The target is the iron-sulfur cluster assembly protein CyaY from Pseudomonadota.

Target sequence (residues cited without a prefix): MDDDEFRRLSTAVLDAVEHQVETWFQDFDVDVEGARNGSMLTLTFVDGPVLINTQPPLHELWVAARGAGYHYRRSDGDRWRDTRTDEELSETLSRLCSELASTPLSVEIP

Starting antibody Fv (heavy chain H: and light chain L:, each numbered sequentially): VH: QVQLQQSGPELVRPGVSVKISCKGSGYDLQFSETHWVKQSHAESLEWIGVIMIIFKKENYNQKFKDKATMTVDISSSTAYLELARLTSEDSAIYYCARQGILPADGFYWGQGTLVTVSS VL: DIVMTQTPKFLLVSAGDKVTITCKASQSVYTDITWYQQKPGQSPKLLIYYAEFRATGVPDRFTGSGYGTDFTFTISTVQAEDLAVYFCQQTFFDTYTFGGGTKVEIK

This is the structural model for those sequences.
Amino acid sequence: MDDDEFRRLSTAVLDAVEHQVETWFQDFDVDVEGARNGSMLTLTFVDGPVLINTQPPLHELWVAARGAGYHYRRSDGDRWRDTRTDEELSETLSRLCSELASTPLSVEIP
Amino acid sequence: QVQLQQSGPELVRPGVSVKISCKGSGYDLQFSETHWVKQSHAESLEWIGVIMIIFKKENYNQKFKDKATMTVDISSSTAYLELARLTSEDSAIYYCARQGILPADGFYWGQGTLVTVSS
Amino acid sequence: DIVMTQTPKFLLVSAGDKVTITCKASQSVYTDITWYQQKPGQSPKLLIYYAEFRATGVPDRFTGSGYGTDFTFTISTVQAEDLAVYFCQQTFFDTYTFGGGTKVEIK
């Protein structure tokens, strides 16, 4: 994966998560705010934030929540997977967002 | 620009406590990890712990759990390290260091605070 | 706690020489290794993060590599201003640990 492909794919992830968070707030009355600043997306829930940014030198997406950090790399199967546990990014974000919102939420990753 | 300014040197008797300050600028303390490091010798660095305000979380090196207390004052952008019941083994330079919650770079360091415990 | 074994402890070299410093972790730390430079009378300064990436403003002569347990830090052509103690640090486990340091002196 080259730098341009990483930028395209990682931007698509941030855009998708941002849109879903807006939908949760606007259409489902979930108490969450999204804020985007370039390559960083911050989701603010009542019980704490989820921070997501890109790490272009590593070709990774990084997530921070609840004092823990998670690193994701794109595998050959078109999925973003945790570099340590192999958990898929959608599973991690769905769990973190559901916990911090105290309601079931599902995050889809393109 | 990230800057960390620590309080001045301490010369104290054994058995007392000291509280070191670390005033930060050029960053939001709320979205930062504030670390503390002890340097006993030129070739001896020991990590004391980290405090993360936004996550309401702190981790201590077990070696320092009964010795050190990390606190922050958000309104003044100042982190504190309190060292209890000092002995000569606590004589060292103490550094604060700052990293963003999602770091691309490593630590930005304060200038260090020399603590000397005289018998 | 994870032990970081840093070698050598001392290097006496001439300007222009290649310097190689190694750190071995007692368990895998993946790529979560940071390298610091501490010049006399100064606080530590970040050189390399995530095993191989140079911090902003760090000259190209400083490089890092490795994965898992074995890590290497290199100064390709050492200069007089590189006189310092160099440290590795692992940041994968809950308690961060430093290597024992390598003092580099220039003839």

Every structure here is computed, and every verdict on binding is a prediction drawn from a modeled interface, not a measurement.

Problem: How does H:P103V + H:A104P, in CDR-H3, compare with the starting sequence?

Solution: It far outperforms the start in silico and becomes the parent sequence. H:Pro103 lay against Trp62 and made a backbone hydrogen bond to Gln55, whereas H:Val103 only grazes Gln55. H:Pro104 now rests against both residues, where alanine merely brushed Gln55, and H:Leu102 gains a backbone hydrogen bond to Gln55. Shifting the rigid proline may seat the loop better, though neither replacement is tested alone.

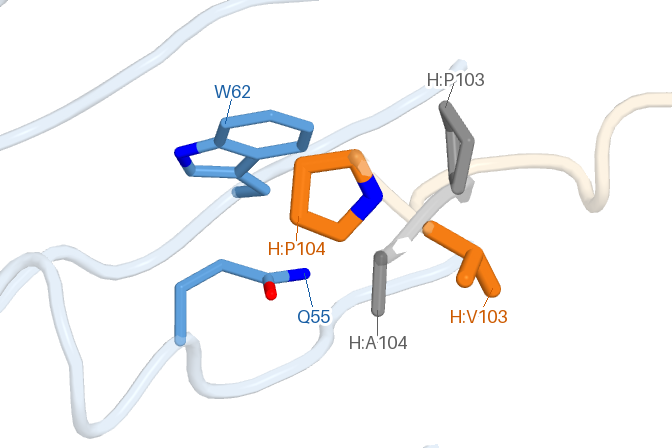
H:P103V + H:A104P near Gln55 and Trp62, with old side chains gray, new ones orange and target residues blue. Each close-up shows one of several predicted models, with close polar atoms joined by dashes; the description keeps to bonds found in a majority of the models.

Problem: What does H:F55H do in CDR-H2?

Solution: The design comes out far behind in the prediction, and the model cannot place it reliably. H:Phe55 covers Pro49, Leu51, Ala64, Ala65, Arg66 and Gly67. The smaller, more polar histidine is probably a poor cover for this largely nonpolar patch.

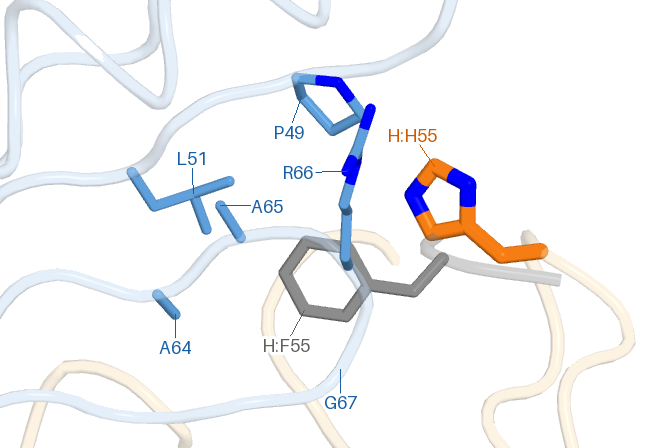
H:F55H laid onto the parent's pose, beside Pro49, Leu51 and Ala64 to Gly67.

Problem: How does H:F55W + H:I101V, spanning CDR-H2 and CDR-H3, fare?

Solution: It underperforms the parent sequence in silico. H:Trp55 keeps the stretch from Ala64 to Gly67 but loses Pro49 and Leu51. H:Val101, like isoleucine, only skims Met40, Leu51 and Ala64. This design alone cannot apportion the loss.

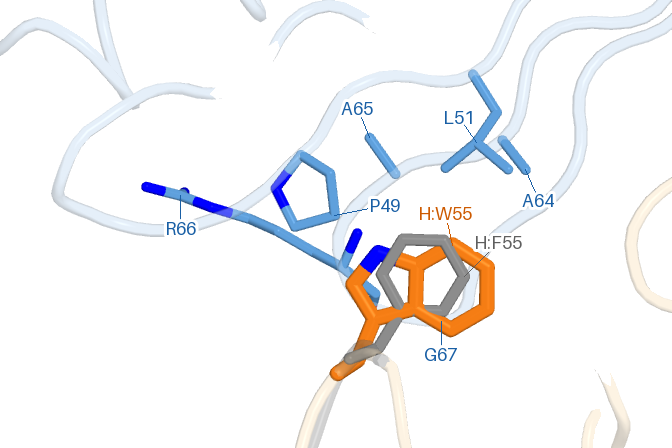
H:F55W, from the paired design, with Pro49, Leu51 and Ala64 to Gly67.

Problem: What happens with H:F55W by itself?

Solution: The prediction is about level, so the parent sequence stays. Tryptophan covers the same patch as phenylalanine, although L:Phe53 loses Pro57. A large hydrophobic ring seems to suit this site, and the preceding loss points to H:I101V, at least when paired with tryptophan.

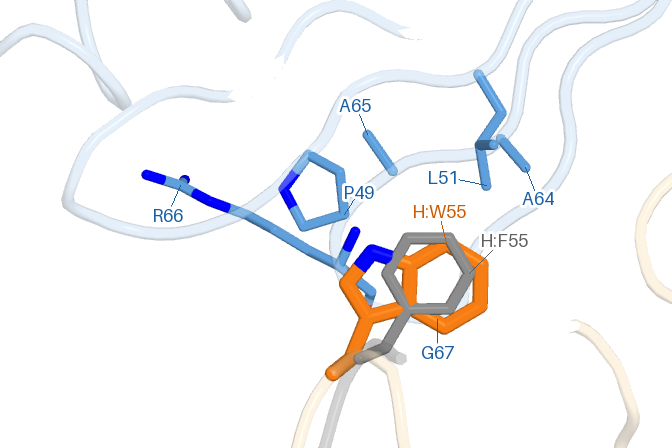
H:F55W alone, with Pro49, Leu51 and Ala64 to Gly67.

Problem: What follows from H:I54W + L:F53L, in CDR-H2 and CDR-L2?

Solution: The design is far less likely to bind, by the model, and adopts a different pose. H:Ile54 sat against Pro49, but H:Trp54 meets Arg84. L:Phe53 lay on the helical residues Pro57 and Leu58, while L:Leu53 just grazes Asn37 and Met40. Added bulk at one site or the lost ring at the other could disfavor the original arrangement.

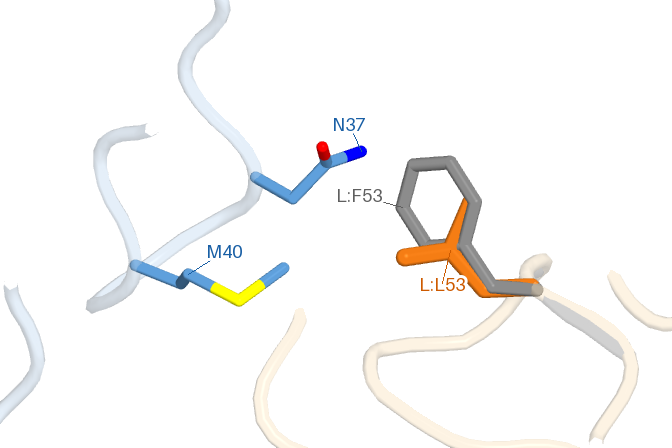
L:F53L near Asn37 and Met40, with the old binder laid onto the new pose.

Problem: How does H:F55H + L:F92E, in CDR-H2 and CDR-L3, compare?

Solution: It falls far behind in the prediction, with no dependable placement. L:Phe92 lay against Arg84, and glutamate could in principle pair with that charge. Because H:F55H alone already causes a large loss, we learn only that glutamate does not rescue it.

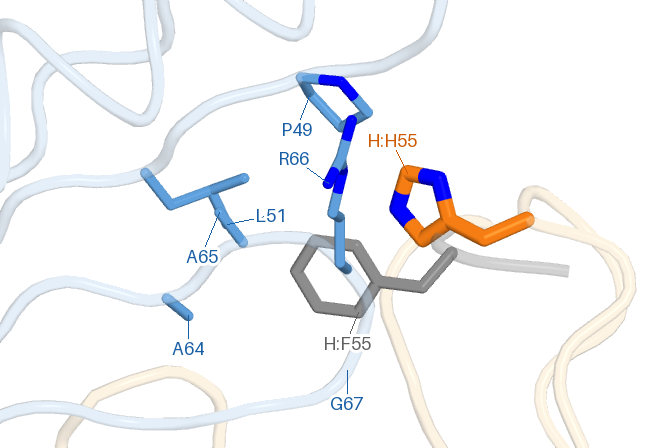
H:F55H, from the paired design, laid onto the parent's pose near Pro49, Leu51 and Ala64 to Gly67.

Problem: What is the effect of H:L102W + L:Y50M, in CDR-H3 and CDR-L2?

Solution: In silico, it underperforms by a wide margin. H:Trp102 keeps leucine's strand contacts, Leu51 to Asn53 and Trp62 to Ala64, and adds Met40, but loses the backbone hydrogen bonds to Asn53 and Gln55. L:Met50 gives up tyrosine's hold on Leu58 and Trp62. H:Val103 gains Trp62, but H:Ile54 loses Pro49, H:Phe55 loses Arg66 and H:Pro104 loses Gln55. The bulky indole may displace the loop, though either replacement could be responsible.

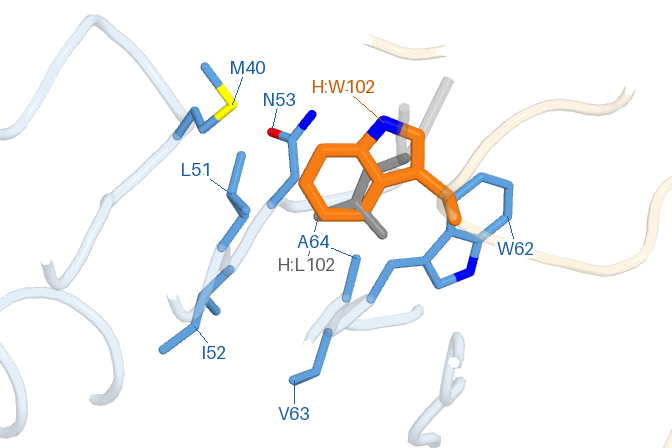
H:L102W with Met40, Leu51 to Asn53 and Trp62 to Ala64.

Problem: Where does L:T31K + L:F53Y, in CDR-L1 and CDR-L2, land?

Solution: It comes out ahead in the prediction and is the new parent sequence. Neither L:Thr31 nor L:Lys31 touches the target consistently, and L:Tyr53 keeps Leu58 while losing Pro57. The contacts do not explain the gain, and neither replacement can be credited alone.

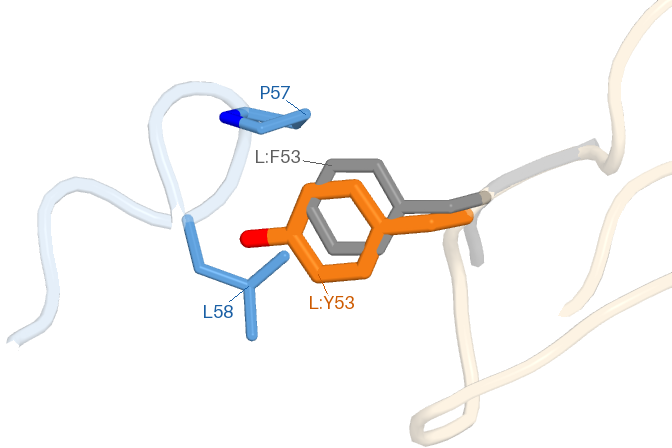
L:F53Y beside Pro57 and Leu58.

Problem: What does H:D105E do in CDR-H3?

Solution: The design is more likely to bind, by the model, and the replacement is carried forward. Glutamate keeps the charge and adds a methylene group. Neither side chain has a lasting target contact, so the benefit may be indirect.

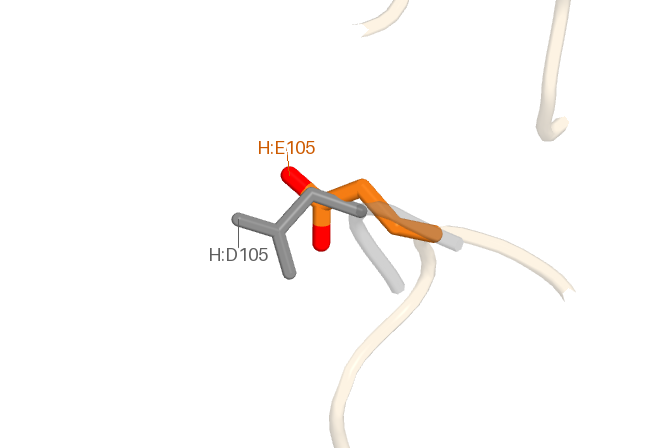
H:D105E, with no target residue close enough to draw.

Problem: How does H:I101M + L:Y53V, in CDR-H3 and CDR-L2, fare?

Solution: The prediction puts it far behind. H:Met101 settles against Leu51, which isoleucine only skimmed, but L:Val53 scarcely reaches Leu58. H:Lys57 also loses its hydrogen bond to the Arg66 backbone, and L:Tyr50 no longer lies against His71. Losing the ring at L:53 is a plausible cause, but methionine may contribute.

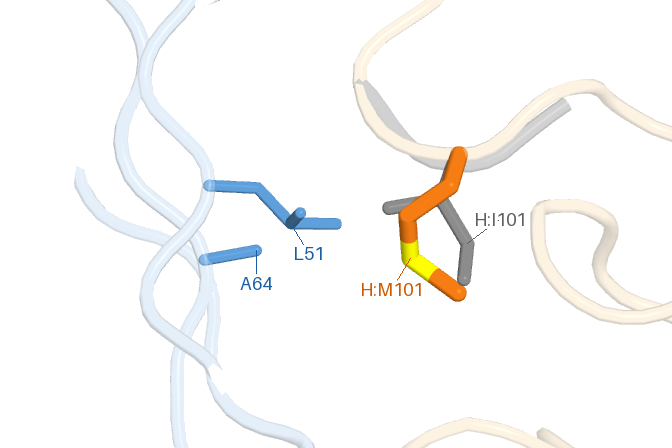
H:I101M with Leu51 and Ala64.

Problem: What happens with L:Y50W in CDR-L2?

Solution: This design is much less likely to bind, by the model. L:Tyr50 fits against Leu58, Glu60, Trp62 and His71, hydrogen bonding to Glu60 and His71. Tryptophan retains only the packing with Trp62 and His71. An aromatic ring is apparently not enough, and tyrosine's shape and hydroxyl probably both matter.

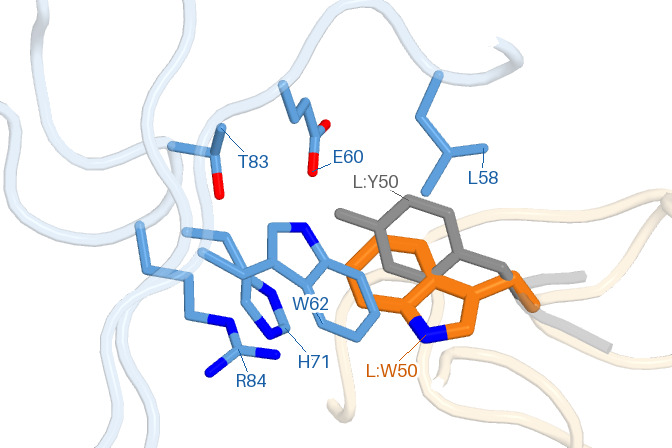
L:Y50W with Leu58, Glu60, Trp62, His71, Thr83 and Arg84.

Problem: How does L:Y53S, in the same loop, compare?

Solution: It underperforms in silico. Tyrosine rests on Leu58, which serine hardly reaches. As with valine, a short side chain seems to leave this hydrophobic spot uncovered, and a hydroxyl is no substitute for the ring.

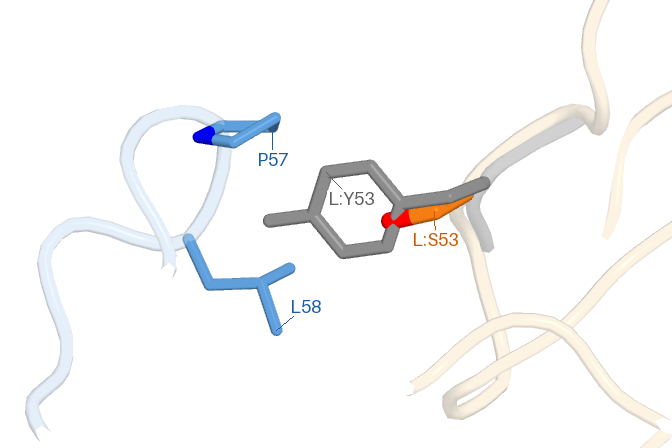
L:Y53S beside Pro57 and Leu58.

Problem: What is the effect of L:Y30H in CDR-L1?

Solution: The design comes out behind in the prediction. L:Tyr30 lies against Arg84, whereas histidine only brushes Thr83 and Arg84. H:Lys57 loses its bond to the Arg66 backbone, and L:Tyr50 loses Trp62 and its hydrogen bond to His71. The larger, electron-rich tyrosine ring likely partners arginine better and may steady the wider interface.

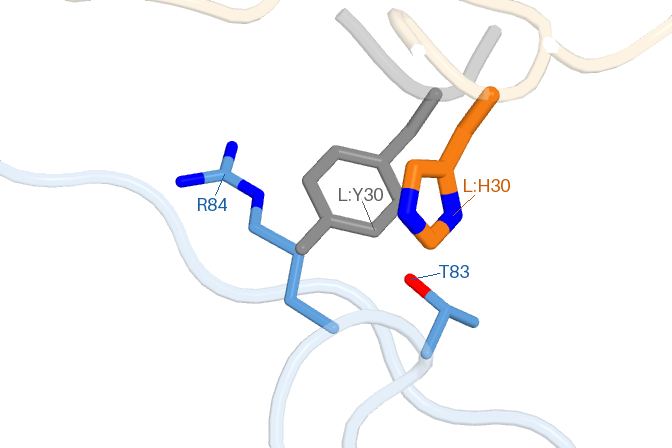
L:Y30H near Thr83 and Arg84.

Problem: What follows from H:L102P + L:Y50D, in CDR-H3 and CDR-L2?

Solution: It greatly underperforms the parent sequence in silico. H:Pro102, which has no backbone NH, keeps only Leu51 and Asn53 and loses both backbone hydrogen bonds. L:Asp50 trades tyrosine's contacts for a negative charge close to Glu60, while L:Lys31 ends up near the similarly positive Arg73. Lost packing and repulsion probably both contribute.

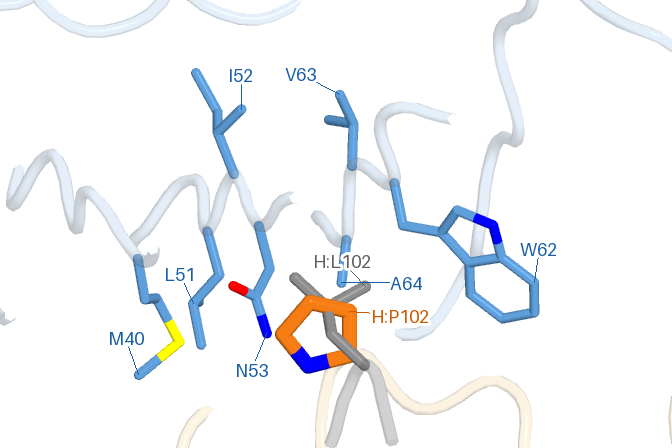
H:L102P with Met40, Leu51 to Asn53 and Trp62 to Ala64.

Problem: What does H:L102G do on its own?

Solution: By the model, binding becomes far less likely. Glycine preserves the backbone hydrogen bonds to Asn53 and Gln55 but loses all of leucine's packing, and H:Ile54 loses contact with Leu51. Those bonds thus seem insufficient without a hydrophobic side chain filling the space against the strands.

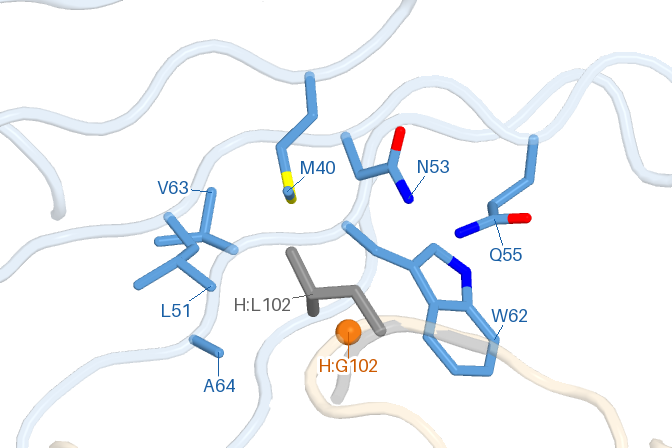
H:L102G with Met40, Leu51, Asn53, Gln55 and Trp62 to Ala64.

Problem: How does H:G106S, in CDR-H3, fare?

Solution: It outperforms the parent sequence in silico and takes its place. Neither glycine nor serine holds a target contact. L:Tyr53 regains Pro57, while L:Tyr50 loses its hydrogen bond to Glu60, which therefore seems dispensable. Serine may restrict the loop's flexibility, but the contacts give no clear explanation.

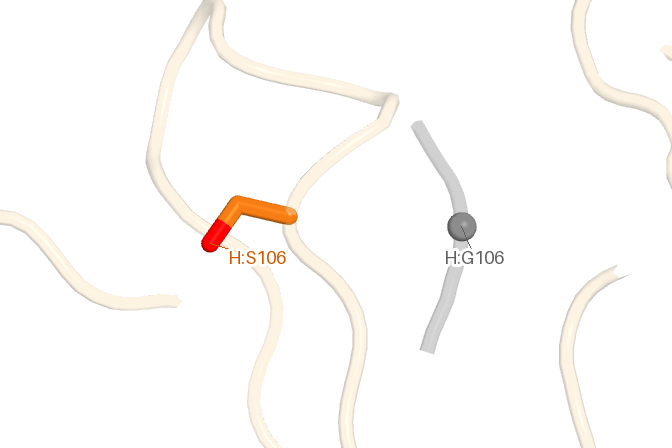
H:G106S, with the old binder laid onto the new pose and no target residue close enough to draw.

Problem: Where does H:V103I, also in CDR-H3, land?

Solution: It draws about even in the prediction and is not kept. Valine skims Met40 and Asn53, while the longer isoleucine rests against Met40. That firmer contact brings no evident benefit.

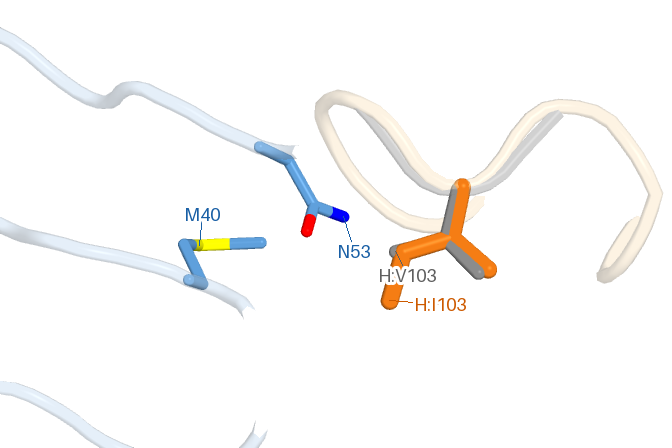
H:V103I near Met40 and Asn53.

The best design overall carries H:P103V + H:A104P + H:D105E + H:G106S + L:T31K + L:F53Y. It comes out far ahead of the start in the prediction, with a confidently modeled interface.

Final sequence: VH: QVQLQQSGPELVRPGVSVKISCKGSGYDLQFSETHWVKQSHAESLEWIGVIMIIFKKENYNQKFKDKATMTVDISSSTAYLELARLTSEDSAIYYCARQGILVPESFYWGQGTLVTVSS VL: DIVMTQTPKFLLVSAGDKVTITCKASQSVYKDITWYQQKPGQSPKLLIYYAEYRATGVPDRFTGSGYGTDFTFTISTVQAEDLAVYFCQQTFFDTYTFGGGTKVEIK

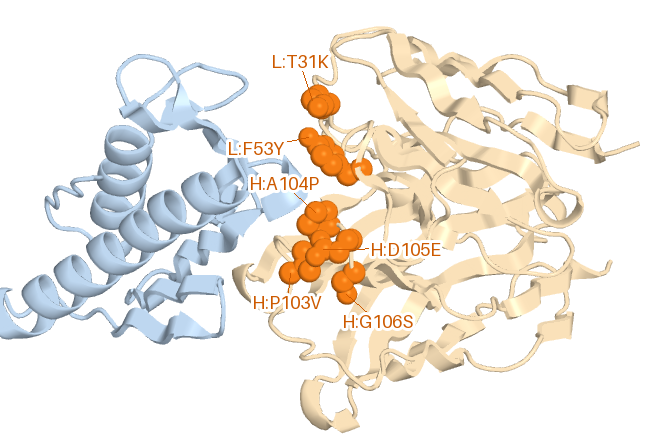
The final complex, with the target pale blue, the binder pale orange and side chains that differ from the start as orange spheres.

Against CyaY, the predictions favor leucine at H:102, filling the strand surface around Leu51, Trp62 and Ala64 while its backbone bonds to Asn53 and Gln55. They favor H:Val103 (or isoleucine) together with H:Pro104, which lies on Gln55 and Trp62. H:55 calls for a large hydrophobic ring, phenylalanine or tryptophan, over Pro49, Leu51 and Ala64 to Gly67, with H:Ile54 on Pro49 and H:Lys57 bonding to the Arg66 backbone.

On the light chain, the model prefers tyrosine at L:50, set among Leu58, Glu60, Trp62 and His71, and an aromatic ring at L:53 over Pro57 and Leu58. Arg84 is held by L:Tyr30, L:Phe92 and a salt bridge from L:Asp32, of which only the tyrosine is tested alone. H:Glu105 and H:Ser106 are favored despite having no steady target contact.

The predictions argue against histidine at H:55 or L:30, glycine at H:102, tryptophan at L:50 and short side chains at L:53. With less certainty, since these appear only in pairs, they also discourage proline or tryptophan at H:102, valine at H:101, tryptophan at H:54 and a negative charge beside Glu60.